Designing a nanobody against a Suppressor of fused-like protein

The target is a Suppressor of fused-like domain-containing protein from Actinomycetes: MSVAEDIEPRERGDGRVAALVYAGTPGPGYVTGFTYGLSLVPRPDWGAVARELAITVRSDDVEWCRVPARIVAALRGLGPSFRSGEVFGHVGRYVADSAMNSVVLGSPVIGGAGPLDLASGRGATGEADLVEILGVYPIHATEREYVQTHGAEALWRLGWDRVDPGRPSAVRT

The starting nanobody, numbered sequentially along its chain, is: QVQLQESGGGLVQAGGSLRLSCAVSGIIFDEYWLYWYRQAPGKQRELVAIILEPGKAYYADSAKGRFTISRDNTKNTVYLQMDNLKPEDTAVYYCNAGNILTSYWGQGTQVTVSS

Here is the predicted structure of the unmutated complex.
Amino acid sequence: MSVAEDIEPRERGDGRVAALVYAGTPGPGYVTGFTYGLSLVPRPDWGAVARELAITVRSDDVEWCRVPARIVAALRGLGPSFRSGEVFGHVGRYVADSAMNSVVLGSPVIGGAGPLDLASGRGATGEADLVEILGVYPIHATEREYVQTHGAEALWRLGWDRVDPGRPSAVRT
Amino acid sequence: QVQLQESGGGLVQAGGSLRLSCAVSGIIFDEYWLYWYRQAPGKQRELVAIILEPGKAYYADSAKGRFTISRDNTKNTVYLQMDNLKPEDTAVYYCNAGNILTSYWGQGTQVTVSS
């Protein structure tokens, strides 16, 4: 099942971004969300490969699927280039039953690593037809702080459930 | 209730400096990204700078190298240090505190840069 929902940009001049919602993907008990629209406004630091974001979590709450699009809508204007290893803190609560208020970007759960050629017909420039999908991973504030001190690779090595938004922090304080 | 109170605006000659402050109350300050916007007469409001957390800030091209955004989480205050000011920096400057669900605006402070 897919549902497209537009997320209003923070700045009037910014392009719109949609949250594509897939309940039951990759299987029962999961939801998967994608952004559509981040790649349509090219950034100088992307080169030939544009980006979109994806999230996959074990949950029945489709609000998780809106989180990547809400981040894009809030930060696209001046924000980061959306690259692997990047963390975003202080994004507010995602859903009612999770304590997680931060995310880290990495390889997606669904879609595999590497650029994809999305069949959108967006060849207006001819050079930016490829789109890289980056995974958005909900994390606790303590894990964000850990990444700020030790780097994102250190967090990945701690062995935490990549799709469980209800898990405890992998970082003890 | 949420309040954002800007201060530090005024009249300054080109090449001068100003420091804007925005005191924030009524929210958990550490849970918000902090923004400075500006709006010149007859123009659309534009984003000048964002600070996500100490040491993680982003700037519009017009501000890079001249402006510095910072935040003091112990005083619940965000700052904009503006150096080498130019007449085109003349605008009302607005503080904003936001996250992915909501945002709050200050009332603005006037900055006027004379040639």

All structures and binding outcomes here are computational predictions, and none has been measured.

What does Y59->M/L101->I do to the starting nanobody? The variant ranks higher and becomes the parent. In CDR3, L101 only grazes target R93, whereas isoleucine packs against target Y94, a plausible source of the gain. CDR2 position 59 brushes target L78 with either side chain.

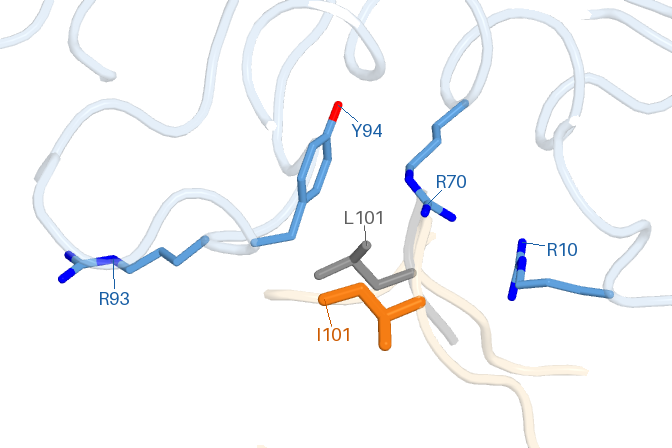
L101->I near target R70, R93 and Y94, with the old side chain gray, the new one orange and the target blue. These views use one predicted model apiece and draw its polar contacts as dashes; the text follows the consensus of the predictions, so the two can differ.

How does I28->T/E53->D/S103->W fare? Predicted affinity increases, and all three substitutions carry forward. The broad tryptophan ring in CDR3 rests against target R10, which serine hardly reaches. Framework Y37 gains a hydrogen bond to target D14, and framework R45 meets target E11. These gains may outweigh losing position 53's hydrogen bond to target Q148 and I101's packing on target Y94. Position 28 makes no steady contact either way.

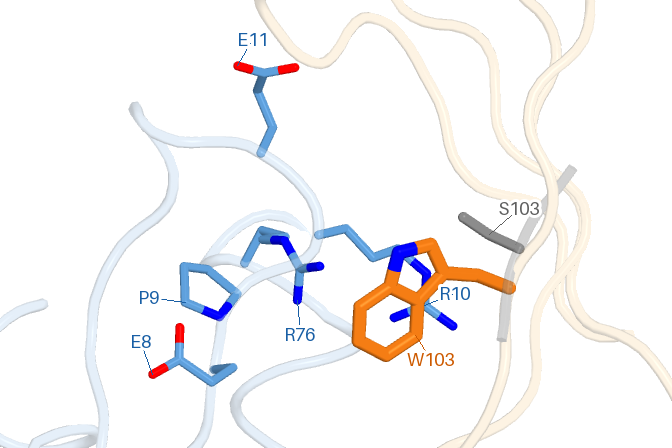
S103->W beside target P9, R10 and E11.

What happens with I50->Y/W103->Y? Predicted affinity decreases sharply, and no reliable pose emerges. In the parent, CDR2's I50 sits against target L75 and L78, where tyrosine may be too bulky. The other substitution shrinks the ring covering target R10, so either could be responsible.

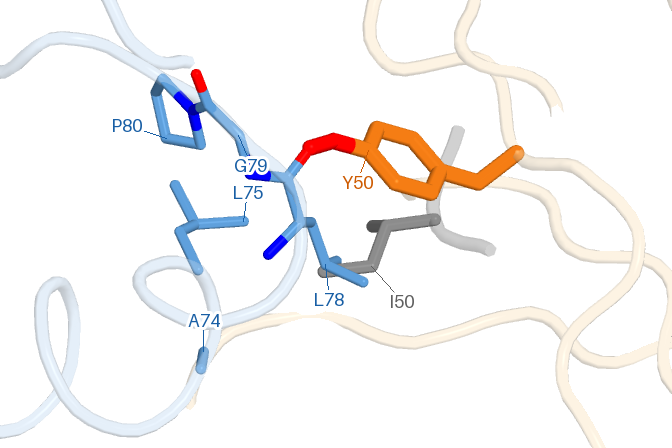
I50->Y near target L75 and L78.

And L52->Y/N96->T/I101->Q? This variant ranks far lower, with no dependable binding geometry. The parent's N96 and I101 touch the target only lightly, but L52 in CDR2 packs against target L75 and F88. A larger, more polar side chain may fit that oily patch poorly.

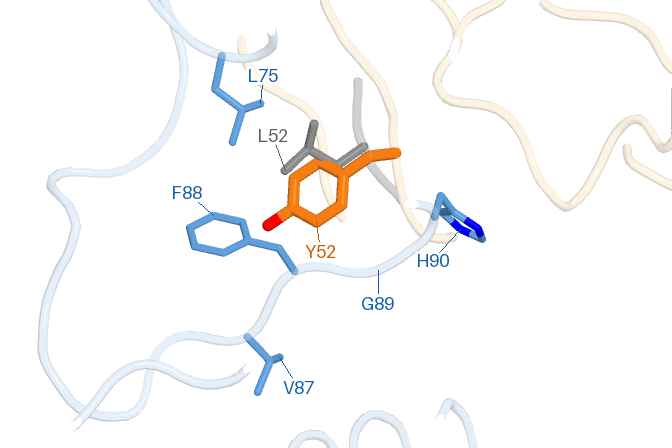
L52->Y near target L75 and F88.

What follows from Y35->F/I50->V, which trims a hydroxyl and a methyl group? The variant is predicted to bind much more weakly. In CDR1, phenylalanine still lies against target R10 but cannot make tyrosine's hydrogen bonds to R10 and the backbone of target A74. Valine loses steady contact with target L75 and L78. CDR3 also gives up contacts with target V91 and G92, and a new salt bridge from binder K56 to target E86 apparently cannot compensate.

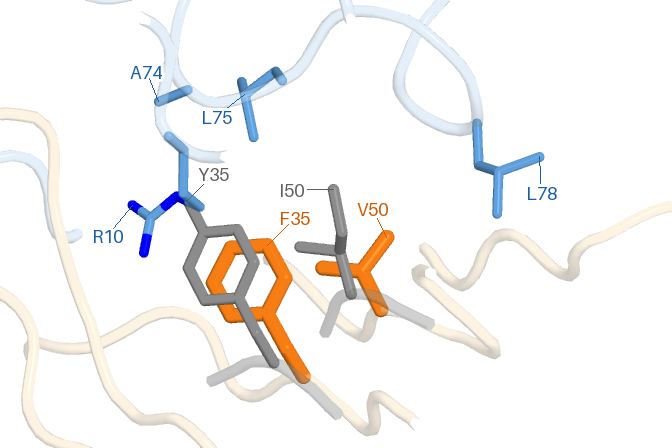
Y35->F/I50->V with target R10, A74, L75 and L78.

Where does L52->R/D53->Q lead? The pair is predicted to impair binding severely, and the pose becomes uncertain. D53 only skims target H90 and Q148, so the likelier problem is putting a charge where leucine meets the nonpolar target residues L75 and F88.

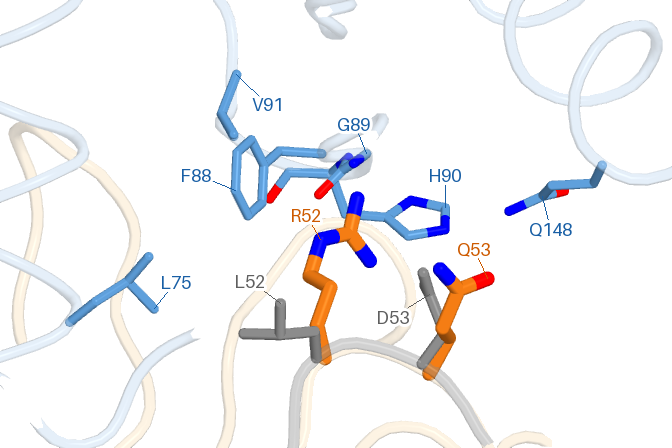
L52->R/D53->Q overlaid on the parent's pose, near target L75, F88, H90 and Q148.

What about D30->E/Y35->R/L52->N? It ranks far below the parent and cannot be placed confidently. Arginine replaces the tyrosine bonded to target R10 and A74, potentially bringing two positive charges together, while asparagine offers target L75 and F88 little nonpolar surface. D30's hydrogen bond to target H90 involves the backbone, so its replacement is harder to judge.

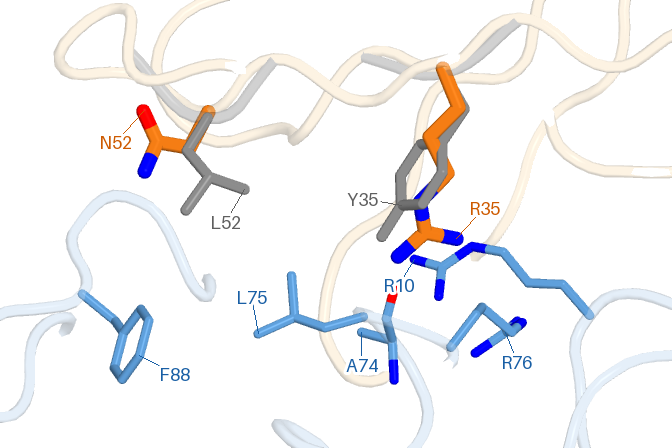
Y35->R/L52->N overlaid on the parent's pose, near target R10, A74, L75 and F88.

How does the interface respond to D30->W/Y58->F/N99->S? Predicted affinity falls steeply, leaving no convincing pose. Phenylalanine keeps the CDR2 ring that lies along target L78, G79 and P80. Serine shortens a CDR3 residue packed against target V91 and G92, and tryptophan adds bulk near target H90. The contacts do not single out a cause.

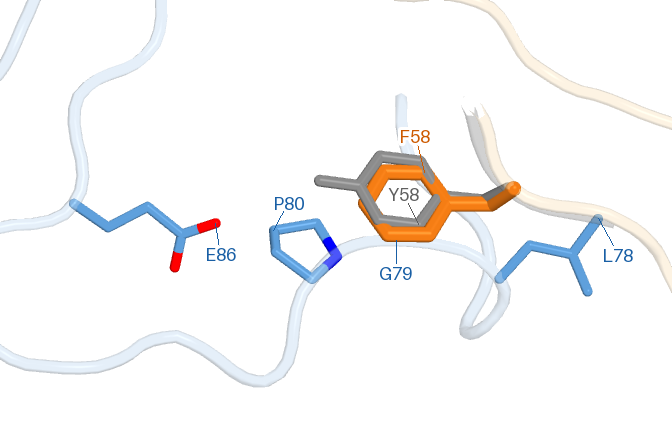
Y58->F overlaid on the parent's pose, beside target L78, G79 and P80.

What is the effect of Y32->E/D53->S? The variant is predicted to bind more tightly and becomes the new parent. Neither new residue grips the target: E32 has no steady contact, and S53 just grazes target G89 and H90. The benefit may be indirect, since binder E31, Y37 and N96 now pack against target H90, D14 and R10, respectively, although binder K56 loses a hydrogen bond to the target backbone.

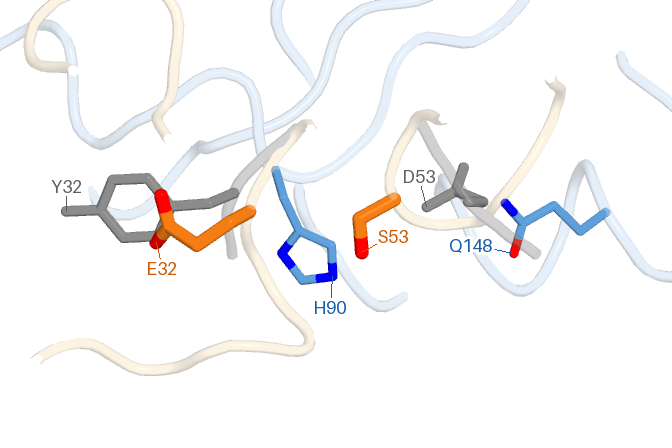
Y32->E/D53->S with target H90 and Q148.

What comes of S53->T/N99->Q? These substitutions are predicted to be highly damaging, and the complex has no trustworthy arrangement. The parent's N99 makes a backbone hydrogen bond to target R10 while fitting against target V91 and G92. Together with the earlier serine variant, this suggests that its length matters, though threonine's added branch at 53 could also contribute.

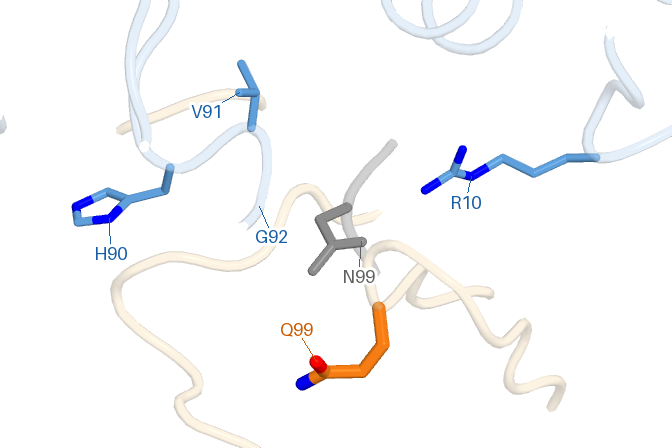
N99->Q overlaid on the parent's pose, near target R10, V91 and G92.

How does E31->Q/I100->Q compare? It ranks much lower, without a credible pose. In the parent, CDR3's I100 nestles among target R70, I71, V91 and Y94 and forms a backbone hydrogen bond with V91. A polar amide probably suits that largely hydrophobic site poorly. Neutralizing E31, which lies against target H90, may add to the cost.

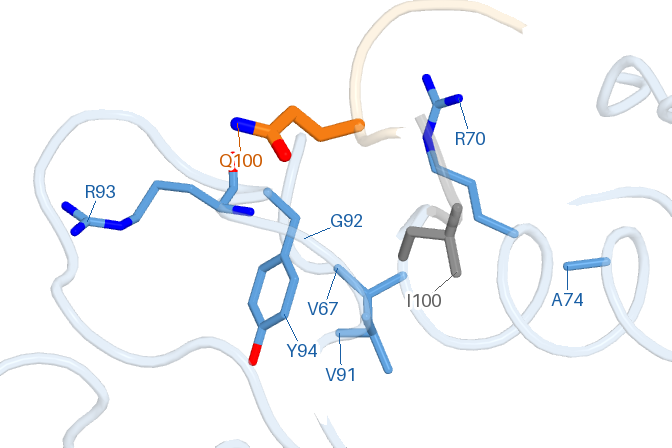
I100->Q overlaid on the parent's pose, among target R70, V91 and Y94.

What does D30->Q/Y58->D bring? Predicted affinity drops substantially, and the placement is unresolved. D30 now makes only glancing contact with target H90. Suspicion therefore falls on position 58, where a short, charged side chain replaces the ring covering target L78, G79 and P80.

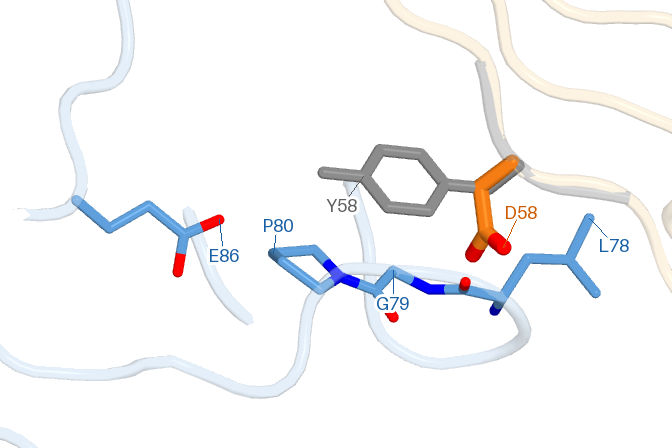
Y58->D overlaid on the parent's pose, beside target L78, G79 and P80.

And what of Y58->L/G98->Q? The variant is predicted to bind far more weakly, with no settled pose. Leucine is hydrophobic but lacks tyrosine's flat face for the target's L78 to P80 loop. Glutamine adds a side chain where CDR3's glycine passes close to target R10, and there may be no room for it.

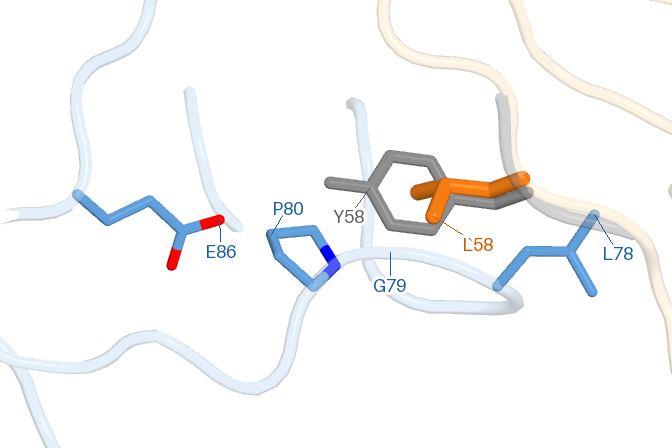
Y58->L overlaid on the parent's pose, beside target L78, G79 and P80.

What if that leucine comes in the pair Y35->R/Y58->L? This too ranks far lower and yields no reliable complex. It removes two tyrosine contacts at once, one with target R10 and A74 and the other with target L78 through P80. Both substitutions have appeared in other low-ranking variants, but never alone.

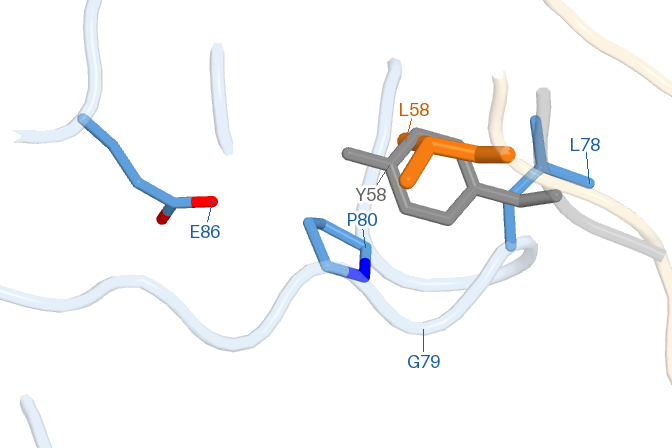
Y58->L with target L78, G79, P80 and E86.

How does E31->R/I50->W turn out? It is predicted to impair binding greatly, and the pose is again uncertain. Arginine reverses the charge beside target H90, while tryptophan may crowd target L75 and L78. With tyrosine and valine also appearing in weak variants, position 50 seems to favor isoleucine's size.

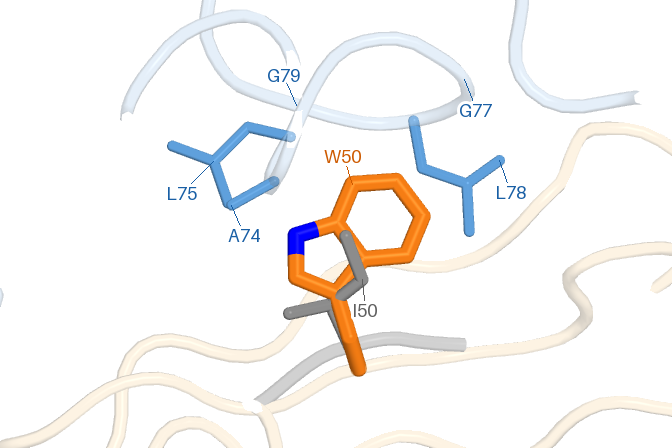
I50->W overlaid on the parent's pose, near target L75 and L78.

What results from P54->A/Y58->R/N96->G? Predicted affinity decreases markedly, with no clear docking position. Glycine cannot reproduce N96's packing and hydrogen bond with target R10, and arginine replaces the ring on the target's L78 to P80 loop. P54 makes only faint contacts, though its rigidity may help shape CDR2.

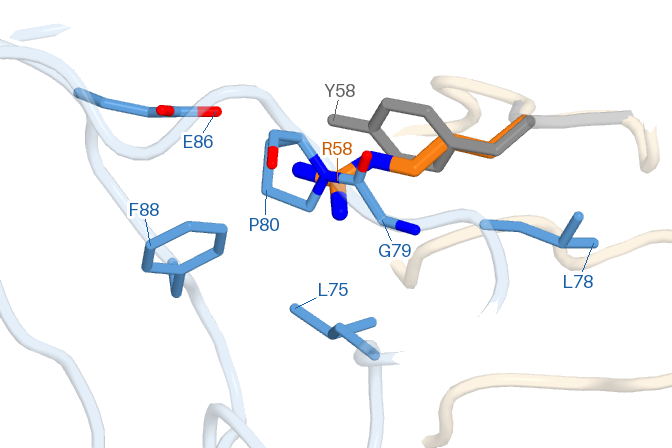
Y58->R overlaid on the parent's pose, beside target L78, P80 and E86.

What does Y58->G/N96->D/G98->H do? The variant ranks far beneath the parent and has no dependable pose. Aspartate might be expected to pair with target R10, but any such benefit is not apparent here. The same variant strips away the side chain covering target L78 through P80 and adds a histidine that could crowd R10.

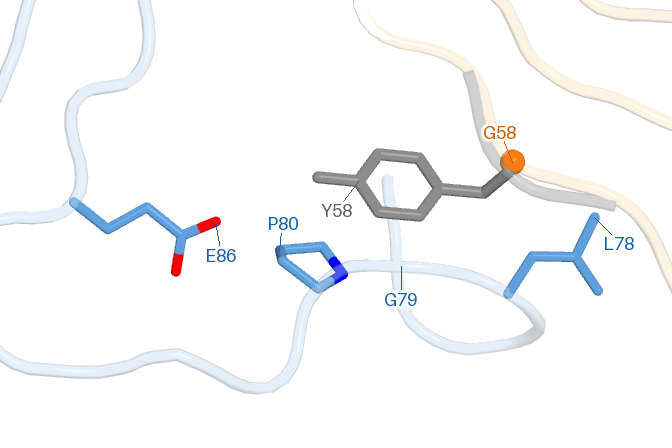
Y58->G overlaid on the parent's pose, beside target L78, G79 and P80.

The best design overall carries I28->T/Y32->E/E53->S/Y59->M/L101->I/S103->W. It ranks far higher than the starting nanobody and has a confidently predicted interface.

Its sequence is: QVQLQESGGGLVQAGGSLRLSCAVSGITFDEEWLYWYRQAPGKQRELVAIILSPGKAYMADSAKGRFTISRDNTKNTVYLQMDNLKPEDTAVYYCNAGNIITWYWGQGTQVTVSS

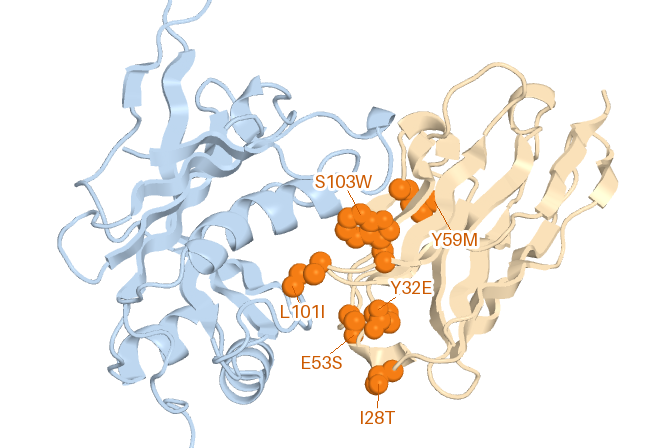
The final complex, with the target pale blue, the binder pale orange and side chains that differ from the start as orange spheres.

Because every variant combines substitutions, the preferences of single positions remain inferences. The predictions favor a binder that surrounds target R10 with aromatic rings (Y35, W103 and W105) and hydrogen bonds (N96 and the N99 backbone), while framework Y37 and R45 engage target D14 and E11. Across the target's nonpolar patch of A74, L75, L78 and F88, they favor binder W33, L47, I50 and L52, with Y35 bonding to the A74 backbone and Y58 lying along target L78 through P80. Branched hydrophobic residues at binder positions 100 and 101 suit the site around target R70 and Y94.

The predictions argue against polar or charged replacements at binder positions 52 and 100, resizing I50 or N99, adding bulk at G98, and replacing either Y35 or Y58. The changes they accommodate lie mostly at the edge of the interface, where weak contacts leave room for better packing.